User: A glycine in a surface loop, with no side chain to shield its backbone, marks this site on a bacterial thioesterase. How does a nanobody meet it?

The target sequence is: MARIRLDIPEGLPFVTEVTVRVGDLNYGNHLGNDALLGLLHEARLQFLASLGWSEMDVGGQASIMADAAIVYKSQGRRGDRLRIEVGAGDLTGSGFDVLYRVSQADTGVLVALAKTALVLFDYAQGRPVRLSDDVRARLEGLSA

The starting nanobody is: EVQLVESGGGLVQAGGSLRLSCVASGIEDDLLFMAWYRQPPGNERDWVATILRDRIFYADSVKGRFTVSRDNAKNTLYLQMNSLEPEDTATYYCWDDEYDIWGQGTLVTVSS

Predicted complex (target, then binder):
Amino acid sequence: MARIRLDIPEGLPFVTEVTVRVGDLNYGNHLGNDALLGLLHEARLQFLASLGWSEMDVGGQASIMADAAIVYKSQGRRGDRLRIEVGAGDLTGSGFDVLYRVSQADTGVLVALAKTALVLFDYAQGRPVRLSDDVRARLEGLSA
Amino acid sequence: EVQLVESGGGLVQAGGSLRLSCVASGIEDDLLFMAWYRQPPGNERDWVATILRDRIFYADSVKGRFTVSRDNAKNTLYLQMNSLEPEDTATYYCWDDEYDIWGQGTLVTVSS
């Protein structure tokens, strides 16, 4: 299998900032790969909130993560301020990609590219569900 | 062009079995996220089963009687239907999540 390549556009519509803390460091004293997933999760929650949603309420429907991909570009260190740009990518029948660009806030140096796929999910029935017209229209409006 | 074509429907007596096939064309990747739905005469389309990677979900009304399987080498999704009942009479559709497309359907009629 070839190395993962992610083509994440610049200018994603939502931006937040996080600071790398000592608890985010791996044994080698750099931002841990697992800790980055936690930072992306927080950024994703903020992005969904900016649309009036949460992971349990995307237009009235819960969601589940179907996959995630991360390409690491440079290391983060304690005290680094990371700029995380978040947006929506490809839509499917029941979900959409969330796209991330992570960079050093002061220098713009790229730290990571990522995408996570969210799928609308009915936890009471234990099944995926299709996007409503309202959710689809909202997401399509972001890439305008 | 991505297309889904269902086949294998027909007339069967109650208690019988049928295997439906859904052949996907124009898809180069594995079939990872697909579903079966059915539309009984005069009713809305009902969810039957979903395959999401290696996880399979079934409607309560078909659990234990229907089995979904997939053959990625043939780009085909299957629905094995056993112990058929007249209430299973419907047009059966397959659906692909990635492209949000439906097949044209295959009619299953279960006689008393």
């Amino acid at each position: 299998m070839a190395r993962i390549r992610l083509d994440i556009p610049e200018g994603l519509p939502f931006v937040t900032e996080v600071t790398v803390r000592v608890g985010d460091l791996n044994y080698g004293n750099h931002l841990g790969n697992d800790a980055l997933l936690g930072l992306l999760h927080e950024a994703r929650l903020q992005f969904l909130a900016s649309l009036g949603w949460s992971e349990m309420d995307v237009g009235g429907q819960a969601s589940i993560m179907a996959d995630a991909a991360i390409v690491y570009k440079s290391q983060g260190r304690r005290g680094d301020r990371l700029r995380i740009e978040v947006g929506a990518g490809d839509l499917t029948g029941s979900g959409f990609d969330v796209l991330y660009r992570v960079s050093q806030a002061d220098t713009g140096v790229l730290v990571a590219l990522a995408k996570t796929a969210l799928v609308l999910f009915d936890y009471a029935q234990g099944r995926p569900v299709r996007l409503s017209d309202d959710v689809r229209a909202r997401l399509e409006g972001l890439s305008a | 062009e991505v297309q889904l074509v269902e086949s294998g429907g027909g007339l069967v007596q109650a208690g019988g079995s049928l295997r439906l096939s859904c052949v996907a064309s124009g898809i180069e990747d594995d079939l990872l996220f697909m579903a079966w739905y059915r539309q009984p005469p005069g009713n809305e389309r009902d969810w039957v089963a979903t395959i999401l990677r290696d996880r399979i979900f079934y409607a309560d009304s078909v659990k234990g009687r229907f089995t979904v399987s997939r053959d990625n080498a043939k780009n085909t999704l299957y629905l094995q239907m056993n112990s058929l009942e007249p209430e299973d009479t419907a047009t059966y559709y397959c659906w692909d999540d990635e492209y949000d497309i439906w097949g044209q359907g295959t009619l299953v009629t279960v006689s008393s």

Reply: That glycine is the target's G93, and the binder's CDR3 lies against its loop, near the target's R130 and R136. CDR1 and CDR2 face strands carrying the target's A66, V119, F121 and P128. Numbering runs sequentially along each chain, without an antibody scheme. All structures and changes in binding here are computed, not measured.

User: Take the best design so far as the baseline for each comparison. Do the binder edits T50Y and D97I together weaken its hold?

Reply: Yes, the predicted hold is far weaker. T50 in CDR2 rests on the target's P128, while D97 in CDR3 hydrogen-bonds to the target's T92, S94 and the backbone of G93. The edited binder has no reliable placement. Isoleucine cannot make side-chain hydrogen bonds and tyrosine may crowd P128, but their effects cannot be separated.

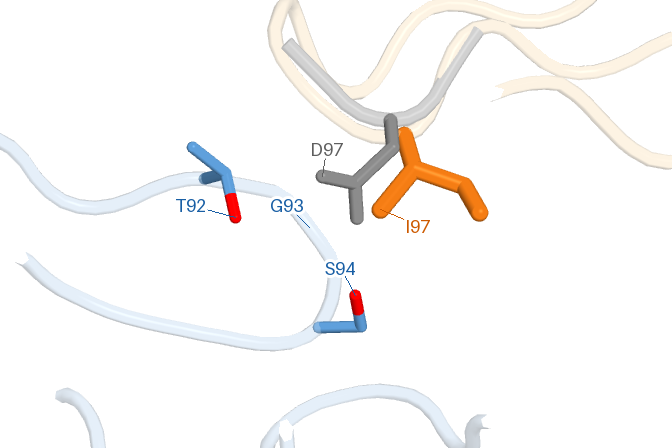
D97I is overlaid on the baseline pose by target T92, G93 and S94, with the old side chain gray, the new one orange and target residues blue. Throughout, dashed lines are the polar contacts of just the one model drawn; only those that persist from model to model count as bonds in the text.

User: Should I prioritize D29E when choosing which binders to make?

Reply: There is no particular reason to, as predicted binding is about unchanged. This CDR1 position makes no lasting contact with either acid, so the extra methylene probably has nothing to reach. D29 stays.

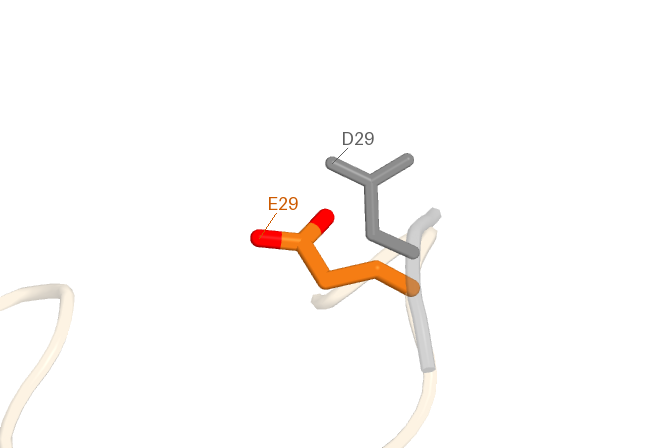
D29E is shown with no target residue near enough to draw.

User: Assess whether F33G is likely to gain or lose affinity.

Reply: It is expected to lose affinity. F33 in CDR1 lies against the target's S94, V119 and P128, and glycine keeps none of these contacts. The binder shifts: its W47 gains the target's Q125 and G126, but its F57 leaves P128 and its W95 leaves G93 and R130. The ring probably fills a space that helps seat the whole binder.

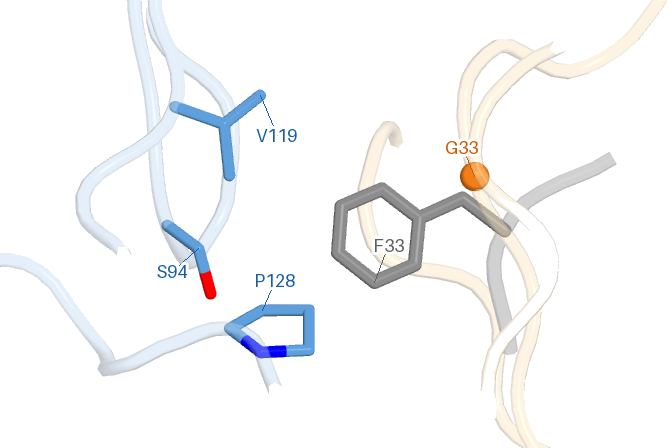
F33G is shown beside target S94, V119 and P128.

User: Does F33W reduce the hold?

Reply: Yes, the modelled hold is reduced. Tryptophan keeps the target's V119 and reaches A66, but gives up S94 and P128. That suggests the shape of the ring matters, and more bulk does not mean a better fit. F33 stays.

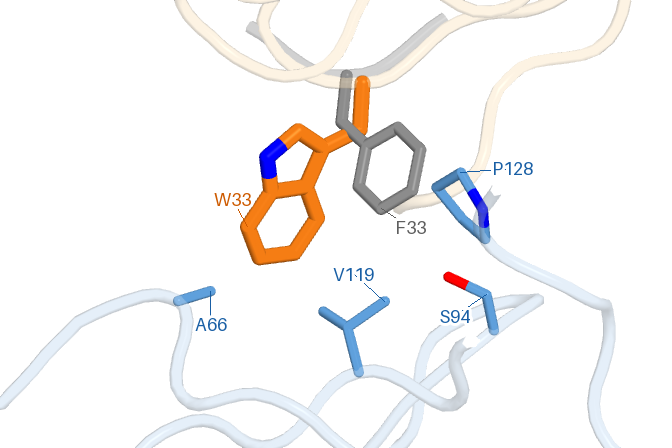
F33W is shown among target A66, S94, V119 and P128.

User: Is D100H one to prioritize?

Reply: No, predicted binding falls sharply. D100 in CDR3 touches the target's G93 and forms salt bridges with R130 and R136. With histidine, no dependable complex emerges. The edit removes a negative charge and adds a rigid ring, and this design alone cannot say which matters.

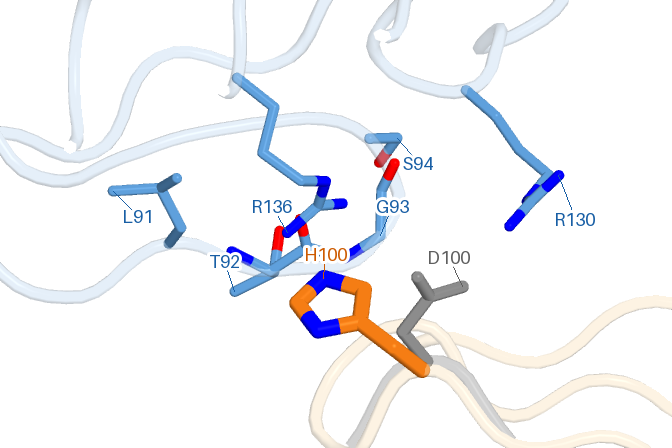
D100H is overlaid on the baseline pose near target G93, R130 and R136.

User: Assess the likely affinity of D97P.

Reply: A large loss is expected, and the binder's position becomes uncertain. Proline has neither the carboxylate nor the backbone NH of aspartate, and it constrains the loop. It probably dismantles the hydrogen bonds to the target's T92, G93 and S94. With no accompanying edit, this result points directly to position 97.

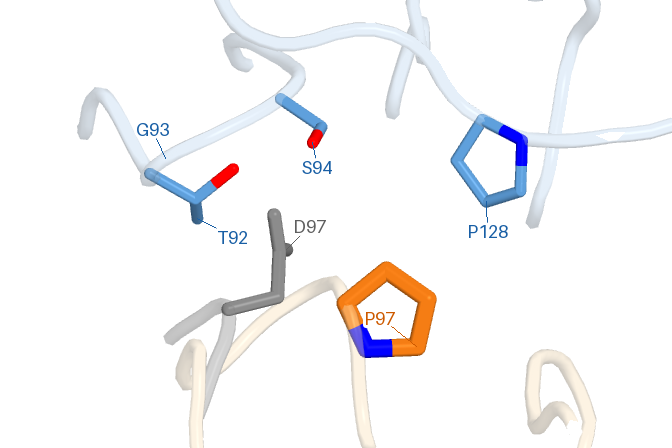
D97P is shown by target T92, G93, S94 and P128.

User: Do F57M and D100Y together loosen the hold?

Reply: Yes, the computed hold is much looser. F57 in CDR2 covers the target's F121, G126 and P128, and methionine takes away its flat aromatic face. Tyrosine replaces the acid that pairs with the target's R130 and R136. No trustworthy pose remains, and either edit could be responsible.

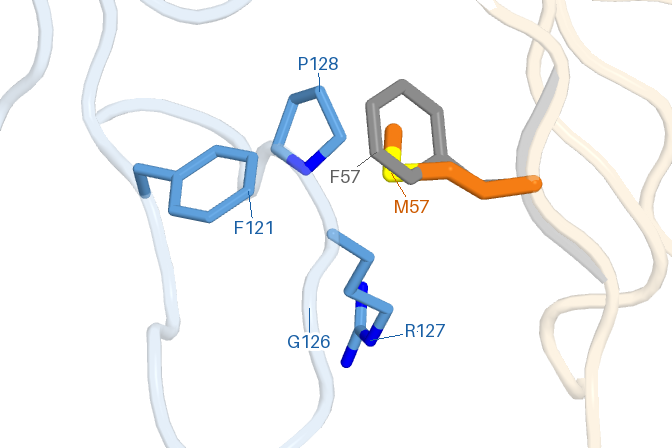
F57M is overlaid on the baseline pose by target F121, G126, R127 and P128.

User: Should E98Y go high on my list?

Reply: Not particularly, since predicted binding stays about level. Either side chain at this CDR3 position only grazes the target's L91 and T92. The binder's R53 gains a hydrogen bond to the backbone of the target's A66, with no evident benefit. E98 stays.

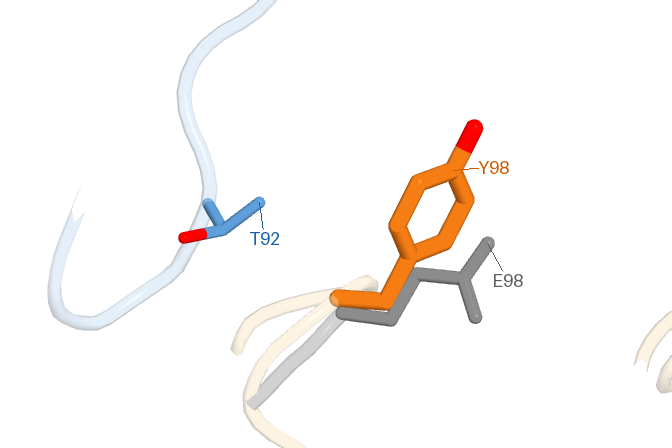
E98Y is shown next to target T92.

User: Is D100W likely to gain or lose affinity?

Reply: It is expected to lose a great deal. The aspartate's contacts with the target's G93, R130 and R136 give way to an unresolved binding mode. Histidine, tryptophan and the design containing tyrosine all put a ring here, so rings may fit poorly, though each also removes the charge.

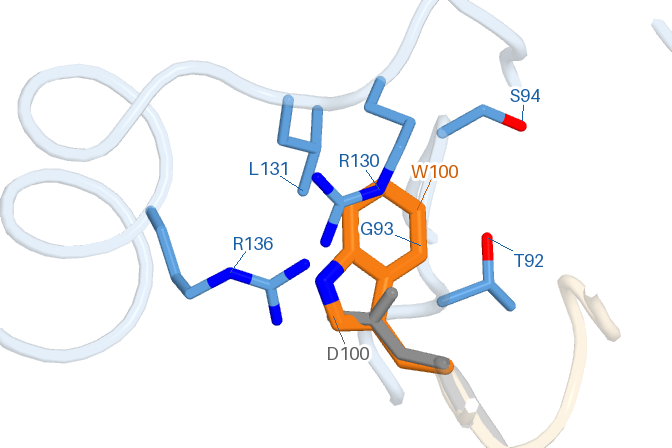
D100W is overlaid on the baseline pose near target G93, R130 and R136.

User: Does D100M reduce the hold?

Reply: No, the predicted hold becomes firmer. Methionine gives up both salt bridges and lies along the target's T92 and G93. The binder's L52 gains the target's V119 and its D97 settles against S94, although its W95 loses G93. The charge is therefore dispensable, and a flexible chain seems to fit where rings do not. Exposed salt bridges often yield little, because both partners must shed water. D100M enters the baseline.

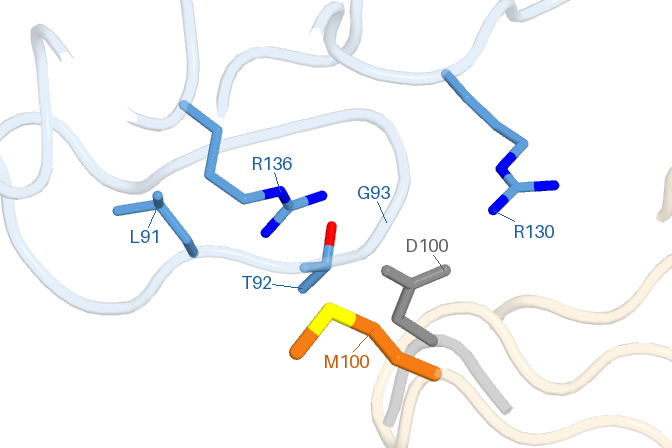
D100M is shown with target T92, G93, R130 and R136.

User: Should I prioritize L52Y with R55Q?

Reply: No, modelled binding drops steeply, with no convincing placement. In CDR2, L52 nestles against the target's A66 and V119, while R55 only brushes I64. Tyrosine may be too large for the leucine's spot, but the loss of the arginine could also contribute.

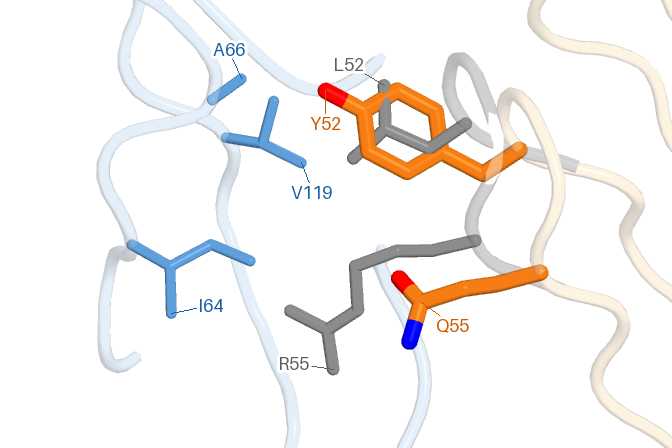
L52Y and R55Q are shown by target I64, A66 and V119.

User: Assess F57Y combined with D97N.

Reply: A large loss of affinity is predicted. In the baseline, F57 contacts the target's F121 and P128, and D97 bonds to the T92 to S94 loop, but this variant finds no clear pose. Asparagine is nearly the same size as aspartate, yet it is neutral and swaps an acceptor oxygen for a donor group. That could upset the network, though the pair alone does not establish it.

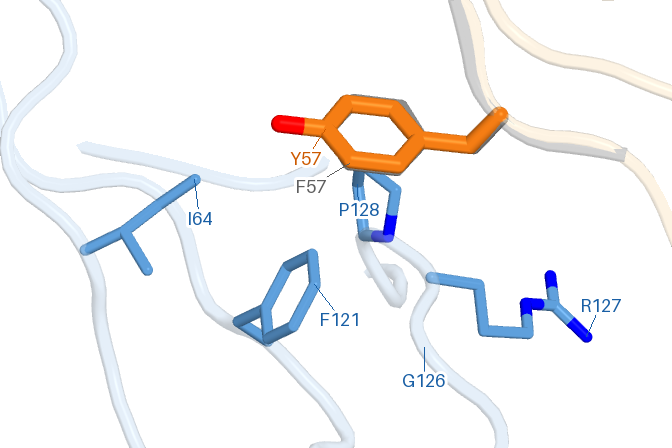
F57Y is overlaid on the baseline pose near target I64, F121 and P128.

User: Does R53L weaken the hold?

Reply: No, the computed hold strengthens. This CDR2 position trades a salt bridge with the target's D67 for nonpolar contact with A66. A compact hydrophobic residue plausibly suits this strand better than a long, charged one that is costly to immobilize. R53L joins D100M in the baseline.

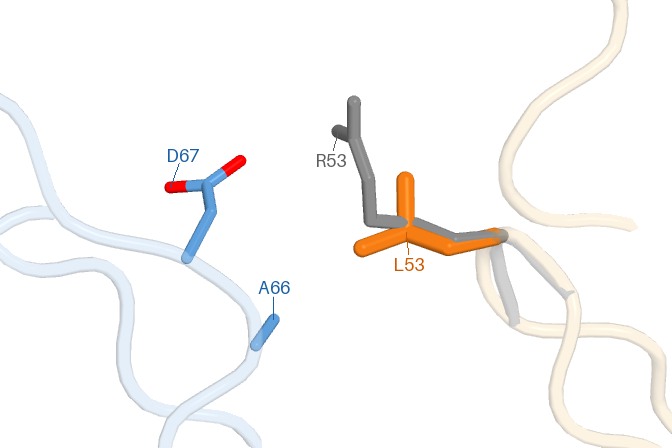
R53L is shown beside target A66 and D67.

User: Does F57Y alone deserve priority?

Reply: Not especially, as predicted binding is much the same. Tyrosine keeps the target's F121 and P128, and the binder's R55 gains a hydrogen bond to the backbone of the target's A66. F57 stays. Tolerance of the hydroxyl points to D97N as the likely trouble in the earlier pair, although the baseline now also carries R53L.

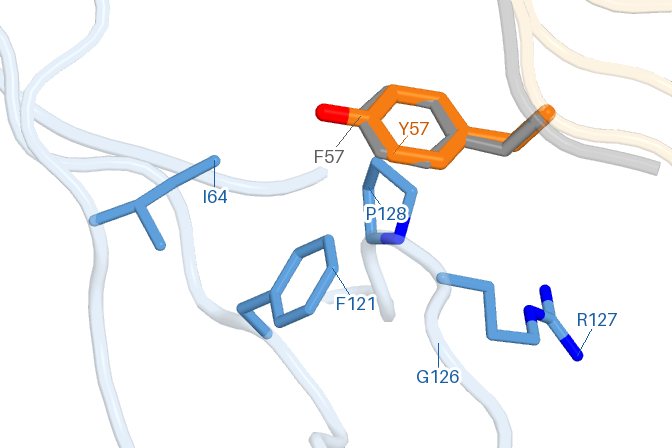
F57Y is shown with target I64, F121, G126, R127 and P128.

User: Assess whether the reversion M100D gains or loses affinity.

Reply: It is expected to lose affinity. The salt bridges with the target's R130 and R136 return, but contact with T92 goes. The binder's F57 and W95 gain contacts, while its T50 loses the target's P128, its L52 loses V119 and its D97 sits less closely against S94. Methionine is thus favored in a second background, perhaps through how it seats the rest of the binder, and it stays.

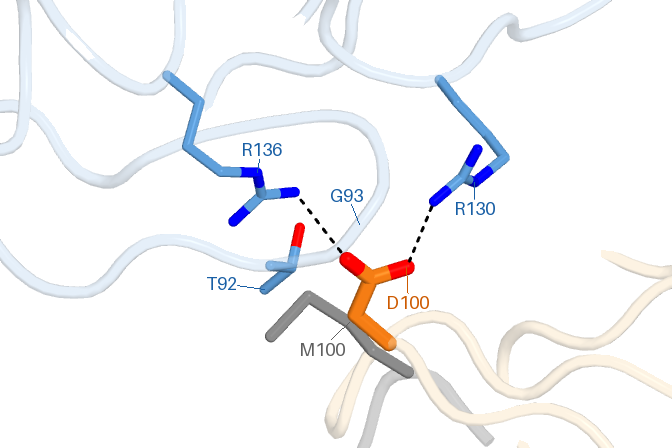
M100D is shown with target T92, G93, R130 and R136.

User: Do F57W and Y99N together reduce the hold?

Reply: No, the predicted hold is firmer. Tryptophan retains the target's F121 and P128 and extends to I64 and R127. Position 99 in CDR3 has no persistent contact before or after. The broader ring is the more visible explanation, but neither edit is tried alone, so the gain belongs to the pair. Both enter the baseline.

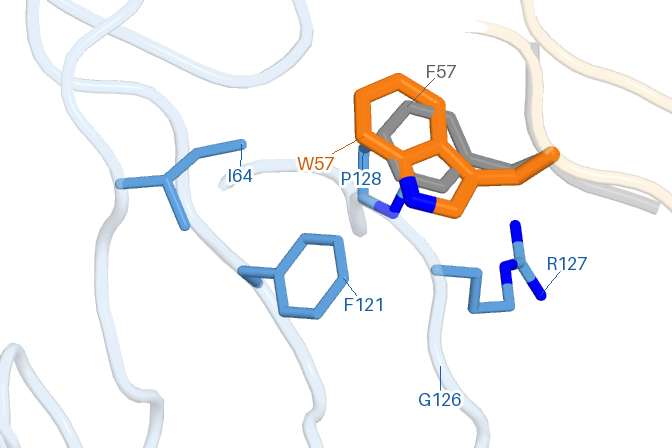
F57W is shown among target I64, F121, G126, R127 and P128.

User: Should I prioritize E98D?

Reply: There is little reason to, since modelled binding hardly moves. The shorter acid sits against the target's T92, which glutamate only skims. Together with the tyrosine result, this suggests a tolerant position at the rim. E98 stays.

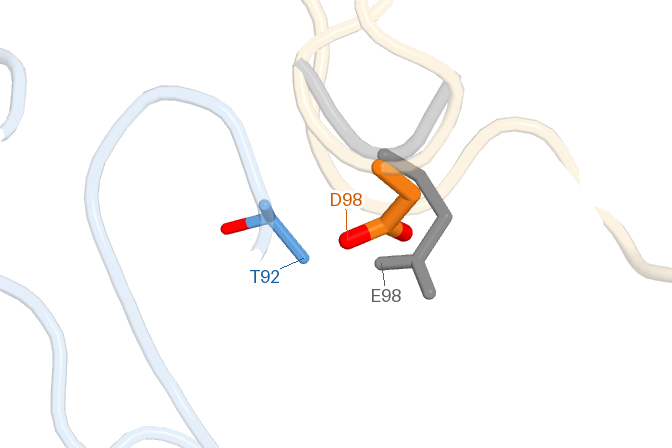
E98D is shown next to target T92.

User: Is F33L likely to gain or lose affinity?

Reply: It is predicted to lose affinity. Phenylalanine presses against the target's S94 and V119, whereas leucine makes only glancing contact with these and P128. Being hydrophobic is apparently not enough: glycine and leucine seem to underfill the space, and tryptophan sits differently in it.

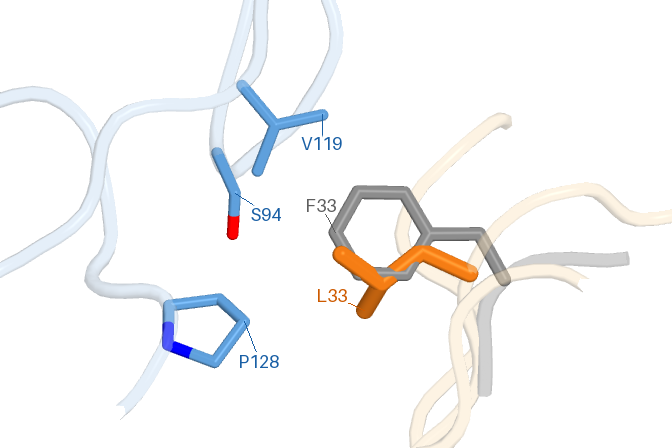
F33L is shown by target S94, V119 and P128.

User: Which design is best overall?

Reply: The one carrying R53L, F57W, Y99N and D100M. It is predicted to bind far better than the start, and its modelled interface is confident.

Its sequence is: EVQLVESGGGLVQAGGSLRLSCVASGIEDDLLFMAWYRQPPGNERDWVATILLDRIWYADSVKGRFTVSRDNAKNTLYLQMNSLEPEDTATYYCWDDENMIWGQGTLVTVSS

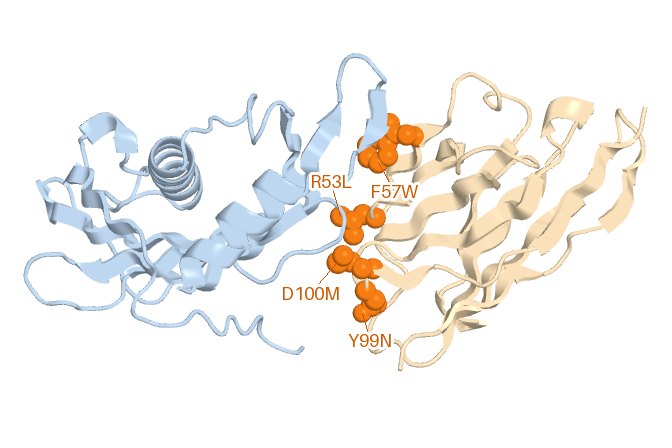
The final complex is shown with the target pale blue, the binder pale orange and the side chains that differ from the start as orange spheres.

User: What does this target want from a binder?

Reply: The predictions favor a precise polar anchor with well-fitted nonpolar contacts around it. The anchor is the binder's D97, hydrogen-bonded to the target's T92, G93 and S94. Every design that replaces it fares far worse, though only proline is tried alone. Beside it, position 100 favors flexible methionine, which in the final model touches the target's T92, G93 and R136.

On the strands, the predictions favor phenylalanine at binder position 33 against the target's S94 and V119, and an aromatic at 57. Tryptophan there, introduced with Y99N, spans the target's I64, F121, R127 and P128. Leucine is preferred to arginine at 53, although its contact with the target's A66 is not evident in the final model.

The retained binder residues complete the surface: L52 meets the target's A66 and V119, T50 meets P128, W47 meets R127, W95 meets R130, and R55 hydrogen-bonds to the backbone of M65. Binder positions 29 and 98 tolerate the edits tried.

The predictions argue against rings at 100, resizing F33, disturbing D97, and the L52Y and R55Q pair. They also caution against keeping a salt bridge for its own sake, since at both 53 and 100 an uncharged side chain is predicted to bind better.